# Shaping a nanobody against a GST N-terminal domain-containing protein

The target is a GST N-terminal domain-containing protein from Bacillales, and the sequence shown may be one domain of it. Its site is a mostly helical surface with both charged and hydrophobic side chains. The binder is a nanobody (VHH), whose framework supports the loops CDR1, CDR2 and CDR3.

Target sequence: MERSFYYPVSWSEAHRYKSVLDEEGLPYEVLSPLDLPVLGEGQVAIVFPSIPLRSYVWVRTLFASDGIGYPDPFAREIWLKK

Starting binder: EVQLVESGGGVVQPGGSLRLSCAASGFTSSILIMYWYRQAAGIERELIASIIPDGTALYVDSVKGRFTISRDNSENTMYLQMNSLRAEDTGLYYCAAVVRPSGSSFPSIERYWGQGTLVTVSS

Folding the sequences together gives this model.
Amino acid sequence: MERSFYYPVSWSEAHRYKSVLDEEGLPYEVLSPLDLPVLGEGQVAIVFPSIPLRSYVWVRTLFASDGIGYPDPFAREIWLKK
Amino acid sequence: EVQLVESGGGVVQPGGSLRLSCAASGFTSSILIMYWYRQAAGIERELIASIIPDGTALYVDSVKGRFTISRDNSENTMYLQMNSLRAEDTGLYYCAAVVRPSGSSFPSIERYWGQGTLVTVSS
């Protein structure tokens, strides 16, 4: 699955968001801080691919904010190399 | 607490129309998403449509073009207009809502259910 944007949520609340997203049939995956080091202690990321605008508006309402752009792996590697 | 009360179910002939209503009361300013589900006898409850406060709606393919979900935020009421009804639309129709409780440590969501209204499509 491509990774386009994400929402950090607390580990303890992740299952409630997953339940709602599964019922809508929306694509997502859950990443831990091992996979996404910008996450804080006790957080996971709910990560989405590119989705149609209507679905995105629905998703941002559930999370009460716009998603955070998922880091570009190529650009990150360029920054890390010098 | 959020309470959801459905109405508008009844008996209708194939090809007919019905309009369902779902009235929400309680802490309704925290309602994020409202839904319609249906359940036919012997089948798991299925989501058919959802709507957010700005009117953006999502539908399952089986009802697209026939059903319209809408929401009146001033009355905290959601509607389902059902046109071109078929026998397979027979079932118990539930309203549901996802809310964000105020005052919780940061932030969870909760789901509430109505009791359902029966729709029967028969010739």

Every structure and binding effect described here is computed, not measured. Residues are numbered sequentially along each chain, with no antibody numbering scheme. Each variant makes substitutions in the parent sequence, meaning the best binder design so far.

## CDR1, CDR3 and their neighbours

What happens when L32R and F106Y are made together, given that binder L32 rests on target L62 and binder F106 has no steady partner? The pair is predicted to be tolerated, with no clear gain, and is not kept. R32 only grazes target T61 and A64, Y106 meets target S10, and binder R100 loses its hydrogen bond to the target L62 backbone. The gains and losses may cancel.

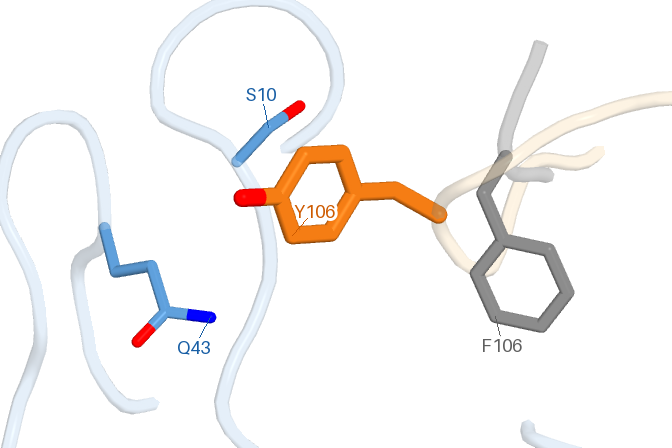
F106Y with target S10 and Q43, showing the old side chain in gray, the new one in orange and target residues in blue. Each close-up shows one of several predicted models, with close polar atoms joined by dashes; the discussion ignores those that don't recur across predictions.

What does L32R do alone, replacing the leucine against target L62? Predicted affinity is lower, and the model cannot place the variant reliably. A charged side chain probably suits this hydrophobic contact poorly, and F106Y may have offset that cost in the previous variant.

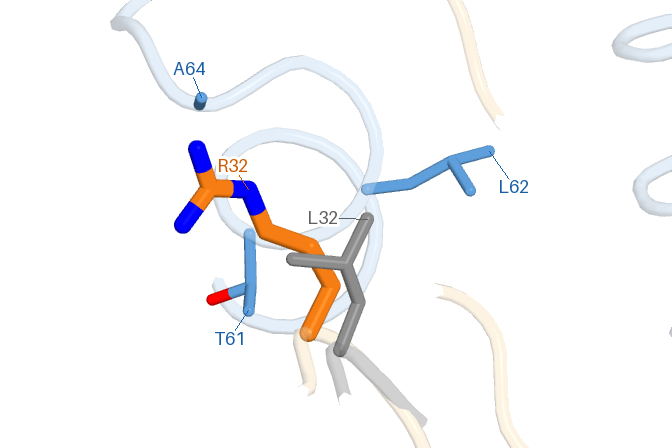
L32R with target T61, L62 and A64.

Binder I52 lies against target V57, W58 and T61, while binder I109 touches target R16 and Y17 and makes a backbone hydrogen bond to R16, so how do I52F and I109L fare together? The variant is a poorer predicted binder, with no dependable pose. The branched shape of isoleucine may matter at either site, but the effects cannot be separated.

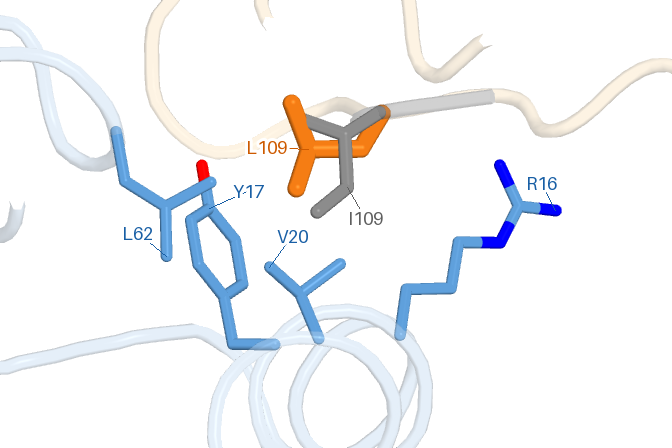
I109L with target R16, Y17, V20 and L62.

What if I33V shortens a contact with target W58 and L62, while R111Y replaces a salt bridge to target E23? This combination is predicted to be damaging, and its placement is uncertain. Valine offers less hydrophobic surface and tyrosine has no positive charge, so either substitution could be responsible.

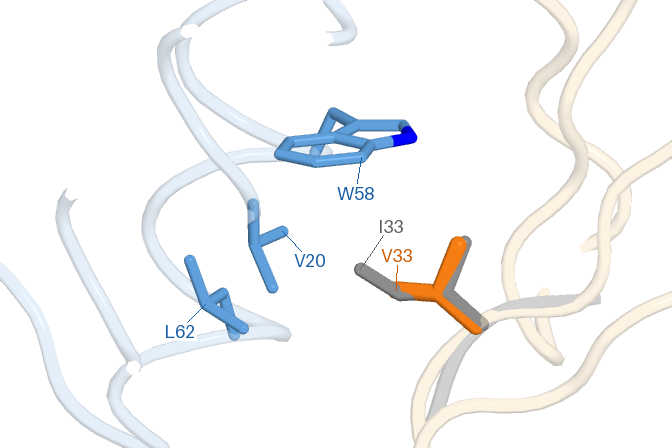
I33V laid onto the parent's pose, with target V20, W58 and L62.

Binder V98 only brushes target V20 and L62, so what follows from V98A? Predicted affinity is lower, and no reliable pose emerges. Such faint contacts do not explain the loss, although valine might help support the base of CDR3.

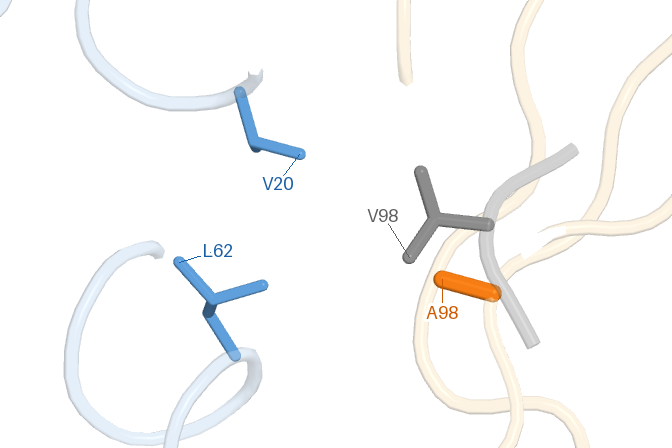
V98A with target V20 and L62.

How does P107Y fare, where the proline makes a backbone hydrogen bond to target Y17? Predicted affinity is essentially unchanged, and the starting binder remains the parent sequence. Y107 just skims target E13 and Y17, which suggests that its ring adds little.

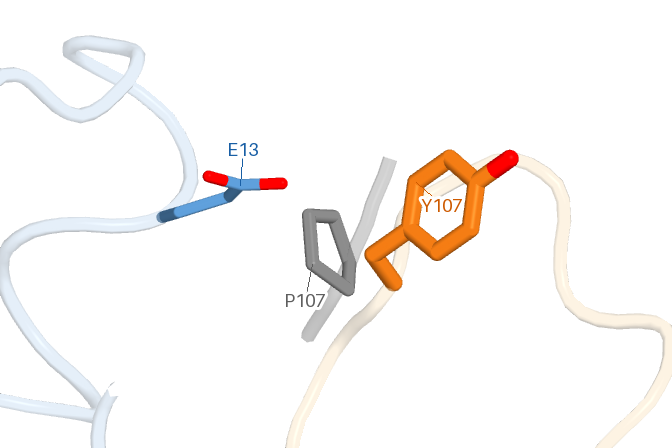
P107Y with target E13.

## Around target E24 and W58

What comes of combining I33Y, at the isoleucine touching target W58 and L62, with L58K, at the leucine touching target W58? Predicted affinity is much higher, and both substitutions enter the parent sequence. Y33 fits against target V20, E24, W58, T61 and L62 and hydrogen-bonds to the W58 backbone. Binder K58 still lies on target W58, while adding a salt bridge to target E24 and a hydrogen bond to its backbone.

Elsewhere, binder T56 gains contact with target W58, binder V98 settles on target V20, and binder E110 forms a salt bridge with target R16. Binder Y35 and L47 lose their packing on target W58 and E24, respectively, and binder S50 loses its hydrogen bond to target W58. Both new side chains combine a nonpolar body with a polar tip, which plausibly suits this mixed surface, though this variant cannot divide the credit.

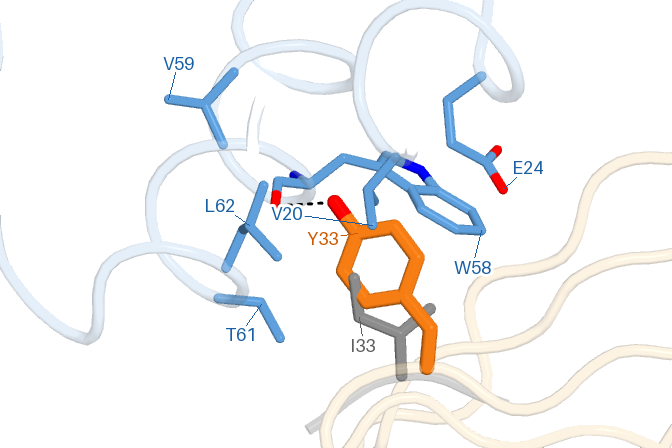
I33Y with target V20, E24, W58, V59, T61 and L62.

Binder S50 now hydrogen-bonds to target E24 and touches target W58, so what does S50V do? It is predicted to be severely damaging, leaving no trustworthy pose. Valine removes the hydroxyl and adds a branch, and either could disturb the fit beside E24.

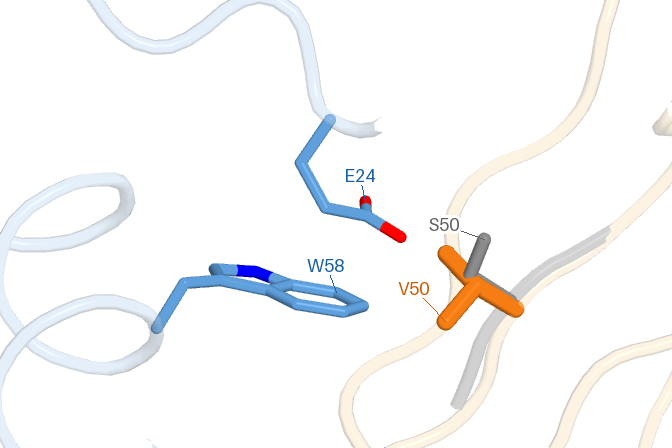
S50V laid onto the parent's pose, with target E24 and W58.

What about K58S, at the lysine that bonds to target E24 and rests on target W58? The result is a far poorer predicted binder whose position is unresolved. Serine is uncharged and probably too short to serve either partner.

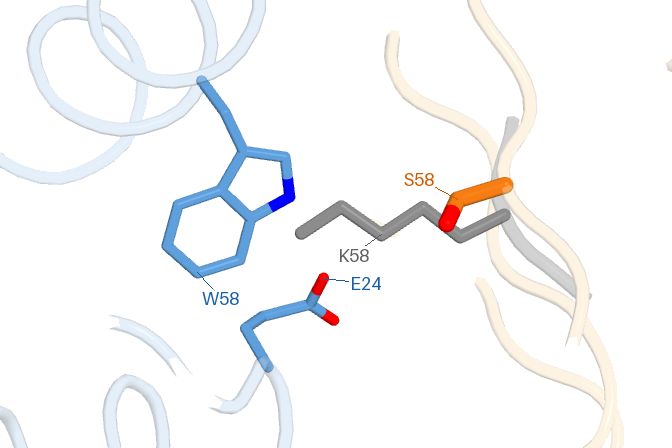
K58S with target E24 and W58.

## From target Y17 across to W58 and L62

Binder R100 hydrogen-bonds to target Y17 and the target L62 backbone, so how does R100W turn out? Predicted affinity is much lower, and the new contacts cannot be established. A rigid indole probably cannot reproduce the hydrogen bonds made by arginine's long, flexible side chain.

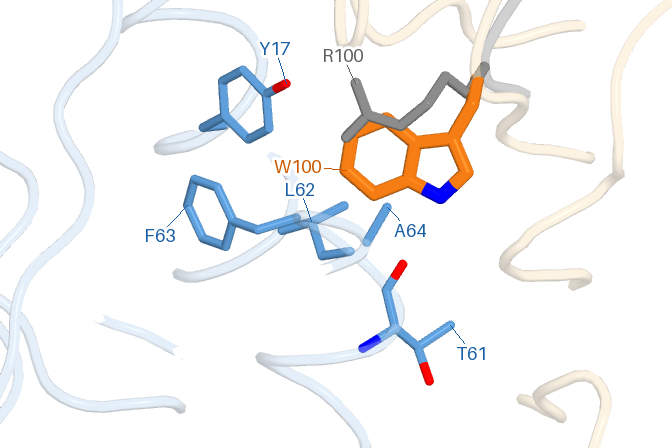
R100W laid onto the parent's pose, with target Y17, T61, L62, F63 and A64.

What does S50T do, keeping a hydroxyl where serine bonds to target E24 and touches target W58? It is predicted to be highly damaging, and the pose is uncertain. Threonine and valine both branch close to the backbone, so their shared result suggests that this position has little spare room.

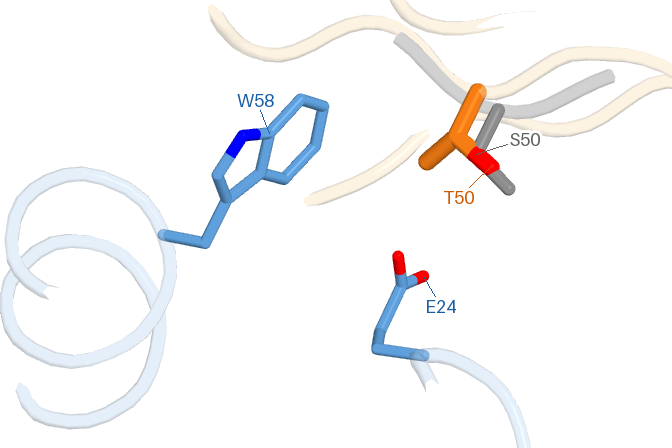
S50T with target E24 and W58.

What happens with L32P and P53D, where the leucine meets target L62 and the proline scarcely reaches target T61? The variant is a much poorer predicted binder and cannot be placed with confidence. Adding one proline and removing another could reshape CDR1 and CDR2, on top of giving up the leucine contact. Neither substitution can be singled out.

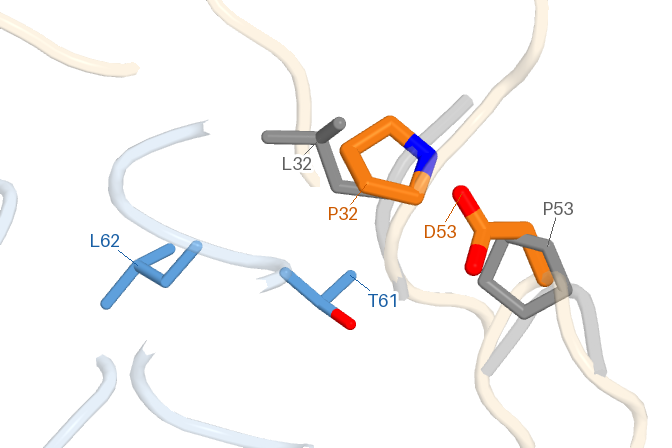
L32P and P53D laid onto the parent's pose, with target T61 and L62.

Binder P107 now only skims target E13 and Y17, so what does P107W bring? Predicted affinity is far lower, even though W107 makes a backbone hydrogen bond to target Y17. The contacts do not explain this. Tyrosine was tolerated here in an earlier parent sequence, so the larger ring or the changed background may matter more than the loss of proline.

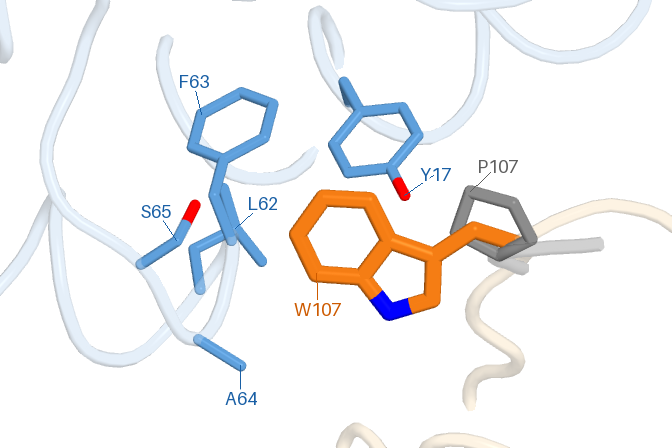
P107W with target Y17, L62, F63, A64 and S65.

## The target helix from E13 to E24

What does Y35R do at a tyrosine that lightly touches target V20, E23 and E24? It is predicted to be advantageous and joins the parent sequence. R35 forms salt bridges with target E23 and E24 and hydrogen-bonds to the V20 backbone. Binder R111 gains a hydrogen bond to target S19, while binder E110 loses its salt bridge to target R16. A positive charge facing the neighbouring glutamates is the likely source of the gain.

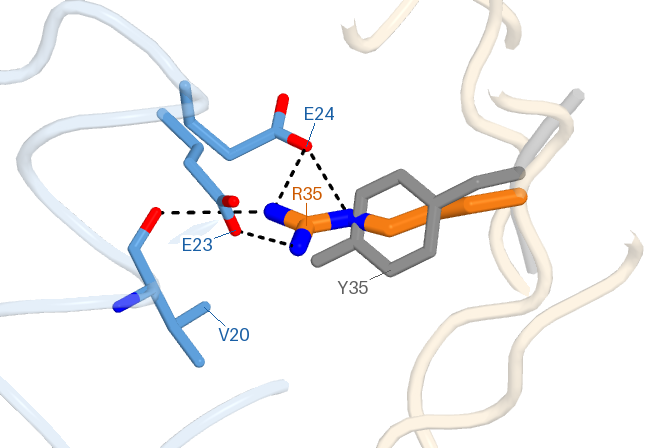
Y35R with target V20, E23 and E24.

What if R35Y replaces that arginine, bonded to target V20, E23 and E24, while A57T changes an alanine just in reach of target W58? This makes a poorer predicted binder. Y35 and T57 only graze those same target residues, binder R100 loses contact with target F63, and binder R111 loses its bond to target S19. Undoing Y35R could account for the decline, leaving the effect of A57T unclear.

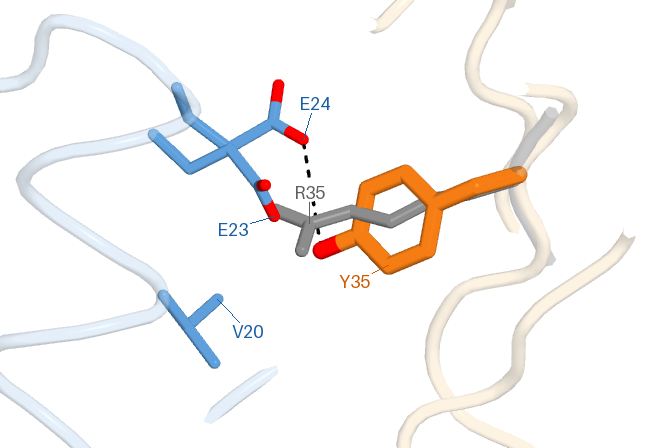
R35Y with target V20, E23 and E24.

How does R35Y, at the same bonds to target V20, E23 and E24, fare alongside V98L, at the valine resting on target V20? Predicted affinity is much lower. Y35 again makes only glancing contact, while L98 stays against target V20. Binder R100 and R111 suffer the same losses as before, and binder I109 leaves target L62. The steeper fall suggests that leucine adds a cost, perhaps by shifting CDR3, but it is not tested alone.

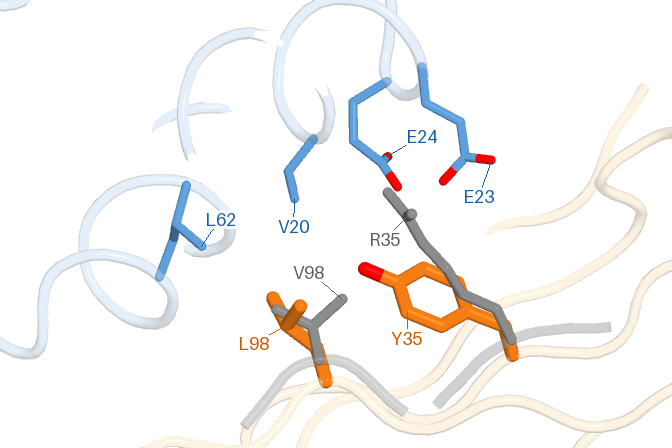
R35Y and V98L with target V20, E23, E24 and L62.

What does F106G do to a position with no lasting target contact? Predicted affinity is higher, and the substitution is carried into the parent sequence. G106 has no steady partner either, but its neighbours rearrange. Binder P107 now leans on target R16, and binder S108 gains a backbone hydrogen bond to target E13 and a hydrogen bond to target Y17. Binder I109 gives up its backbone bond to target R16 and its contact with target L62. Glycine's flexibility may let the loop settle more favorably along the helix.

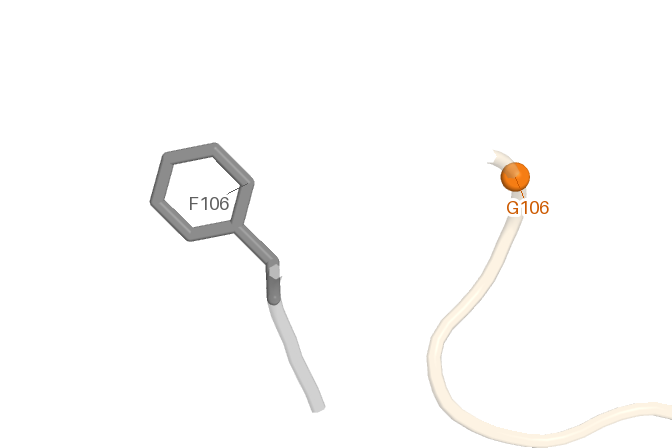
F106G with the old binder laid onto the new pose and no target residue close enough to draw.

What follows from K58L, which returns leucine to the position bonded to target E24 and lying on target W58? It is predicted to be damaging. Binder L58 keeps the W58 contact but loses the bonds to E24. Binder R35 also loses its hydrogen bond to the target V20 backbone, as does binder S50 to target E24. Lysine therefore appears to contribute in its own right, perhaps by steadying the surrounding polar network.

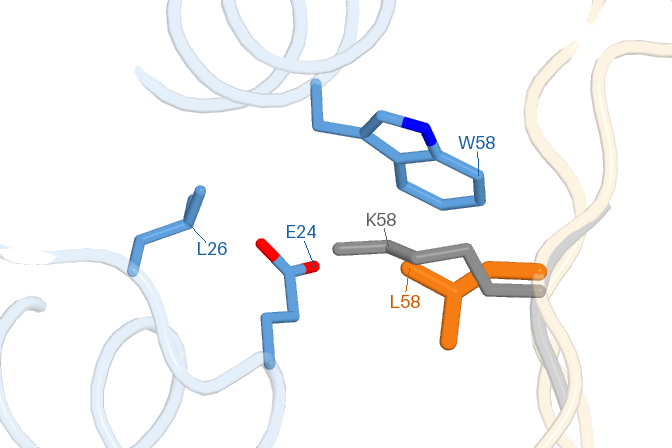
K58L with target E24, L26 and W58.

How does V98F fare, placing a ring where valine meets target V20? It gives a far poorer predicted binder with no reliable pose. Crowding is a plausible cause, and together with the alanine and leucine variants this suggests a narrow preference for valine's size.

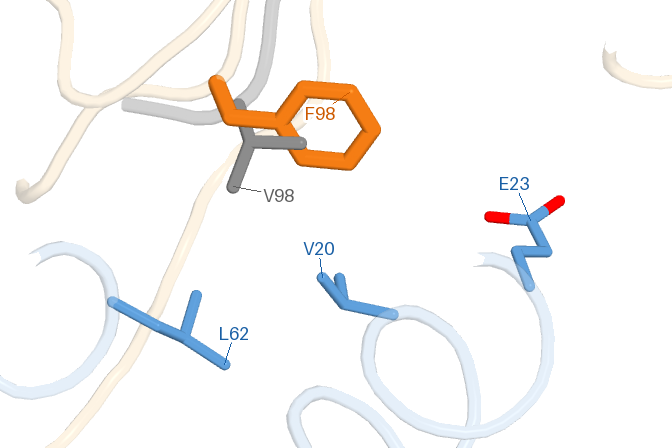
V98F laid onto the parent's pose, with target V20, E23 and L62.

## The whole interface

The best design carries I33Y, Y35R, L58K and F106G. Its predicted affinity is much higher than that of the starting binder, and its interface is modelled with confidence.

Final binder: EVQLVESGGGVVQPGGSLRLSCAASGFTSSILYMRWYRQAAGIERELIASIIPDGTAKYVDSVKGRFTISRDNSENTMYLQMNSLRAEDTGLYYCAAVVRPSGSSGPSIERYWGQGTLVTVSS

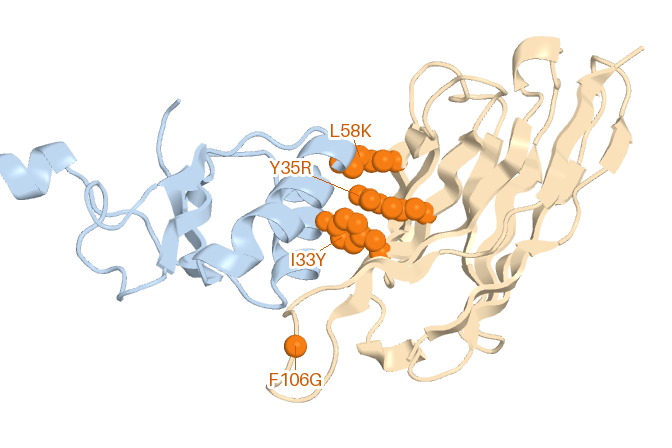
The final complex, with the target in pale blue, the binder in pale orange and side chains that differ from the start as orange spheres.

The predictions favor a binder that covers the hydrophobic surface around target V20, W58 and L62 while bringing positive charge to target E23 and E24. Binder Y33 spans that surface with an aromatic ring and a hydrogen-bonding tip, supported by the aliphatic L32 and I52. Binder R35, K58 and R111 supply the charge, with single substitutions supporting the first two, and framework Y37 adds a hydrogen bond to target E23.

Around this centre, the predictions favor a small serine at binder position 50, valine at 98, and arginine at 100 to reach target Y17 and the L62 backbone. Glycine is preferred to phenylalanine at 106, apparently helping binder residues 107 to 109 lie along target E13, R16 and Y17.

They disfavor branching at binder position 50, shrinking or enlarging V98, tryptophan at 100 or 107, arginine alone at 32, and loss of the positive charge at 35 or 58.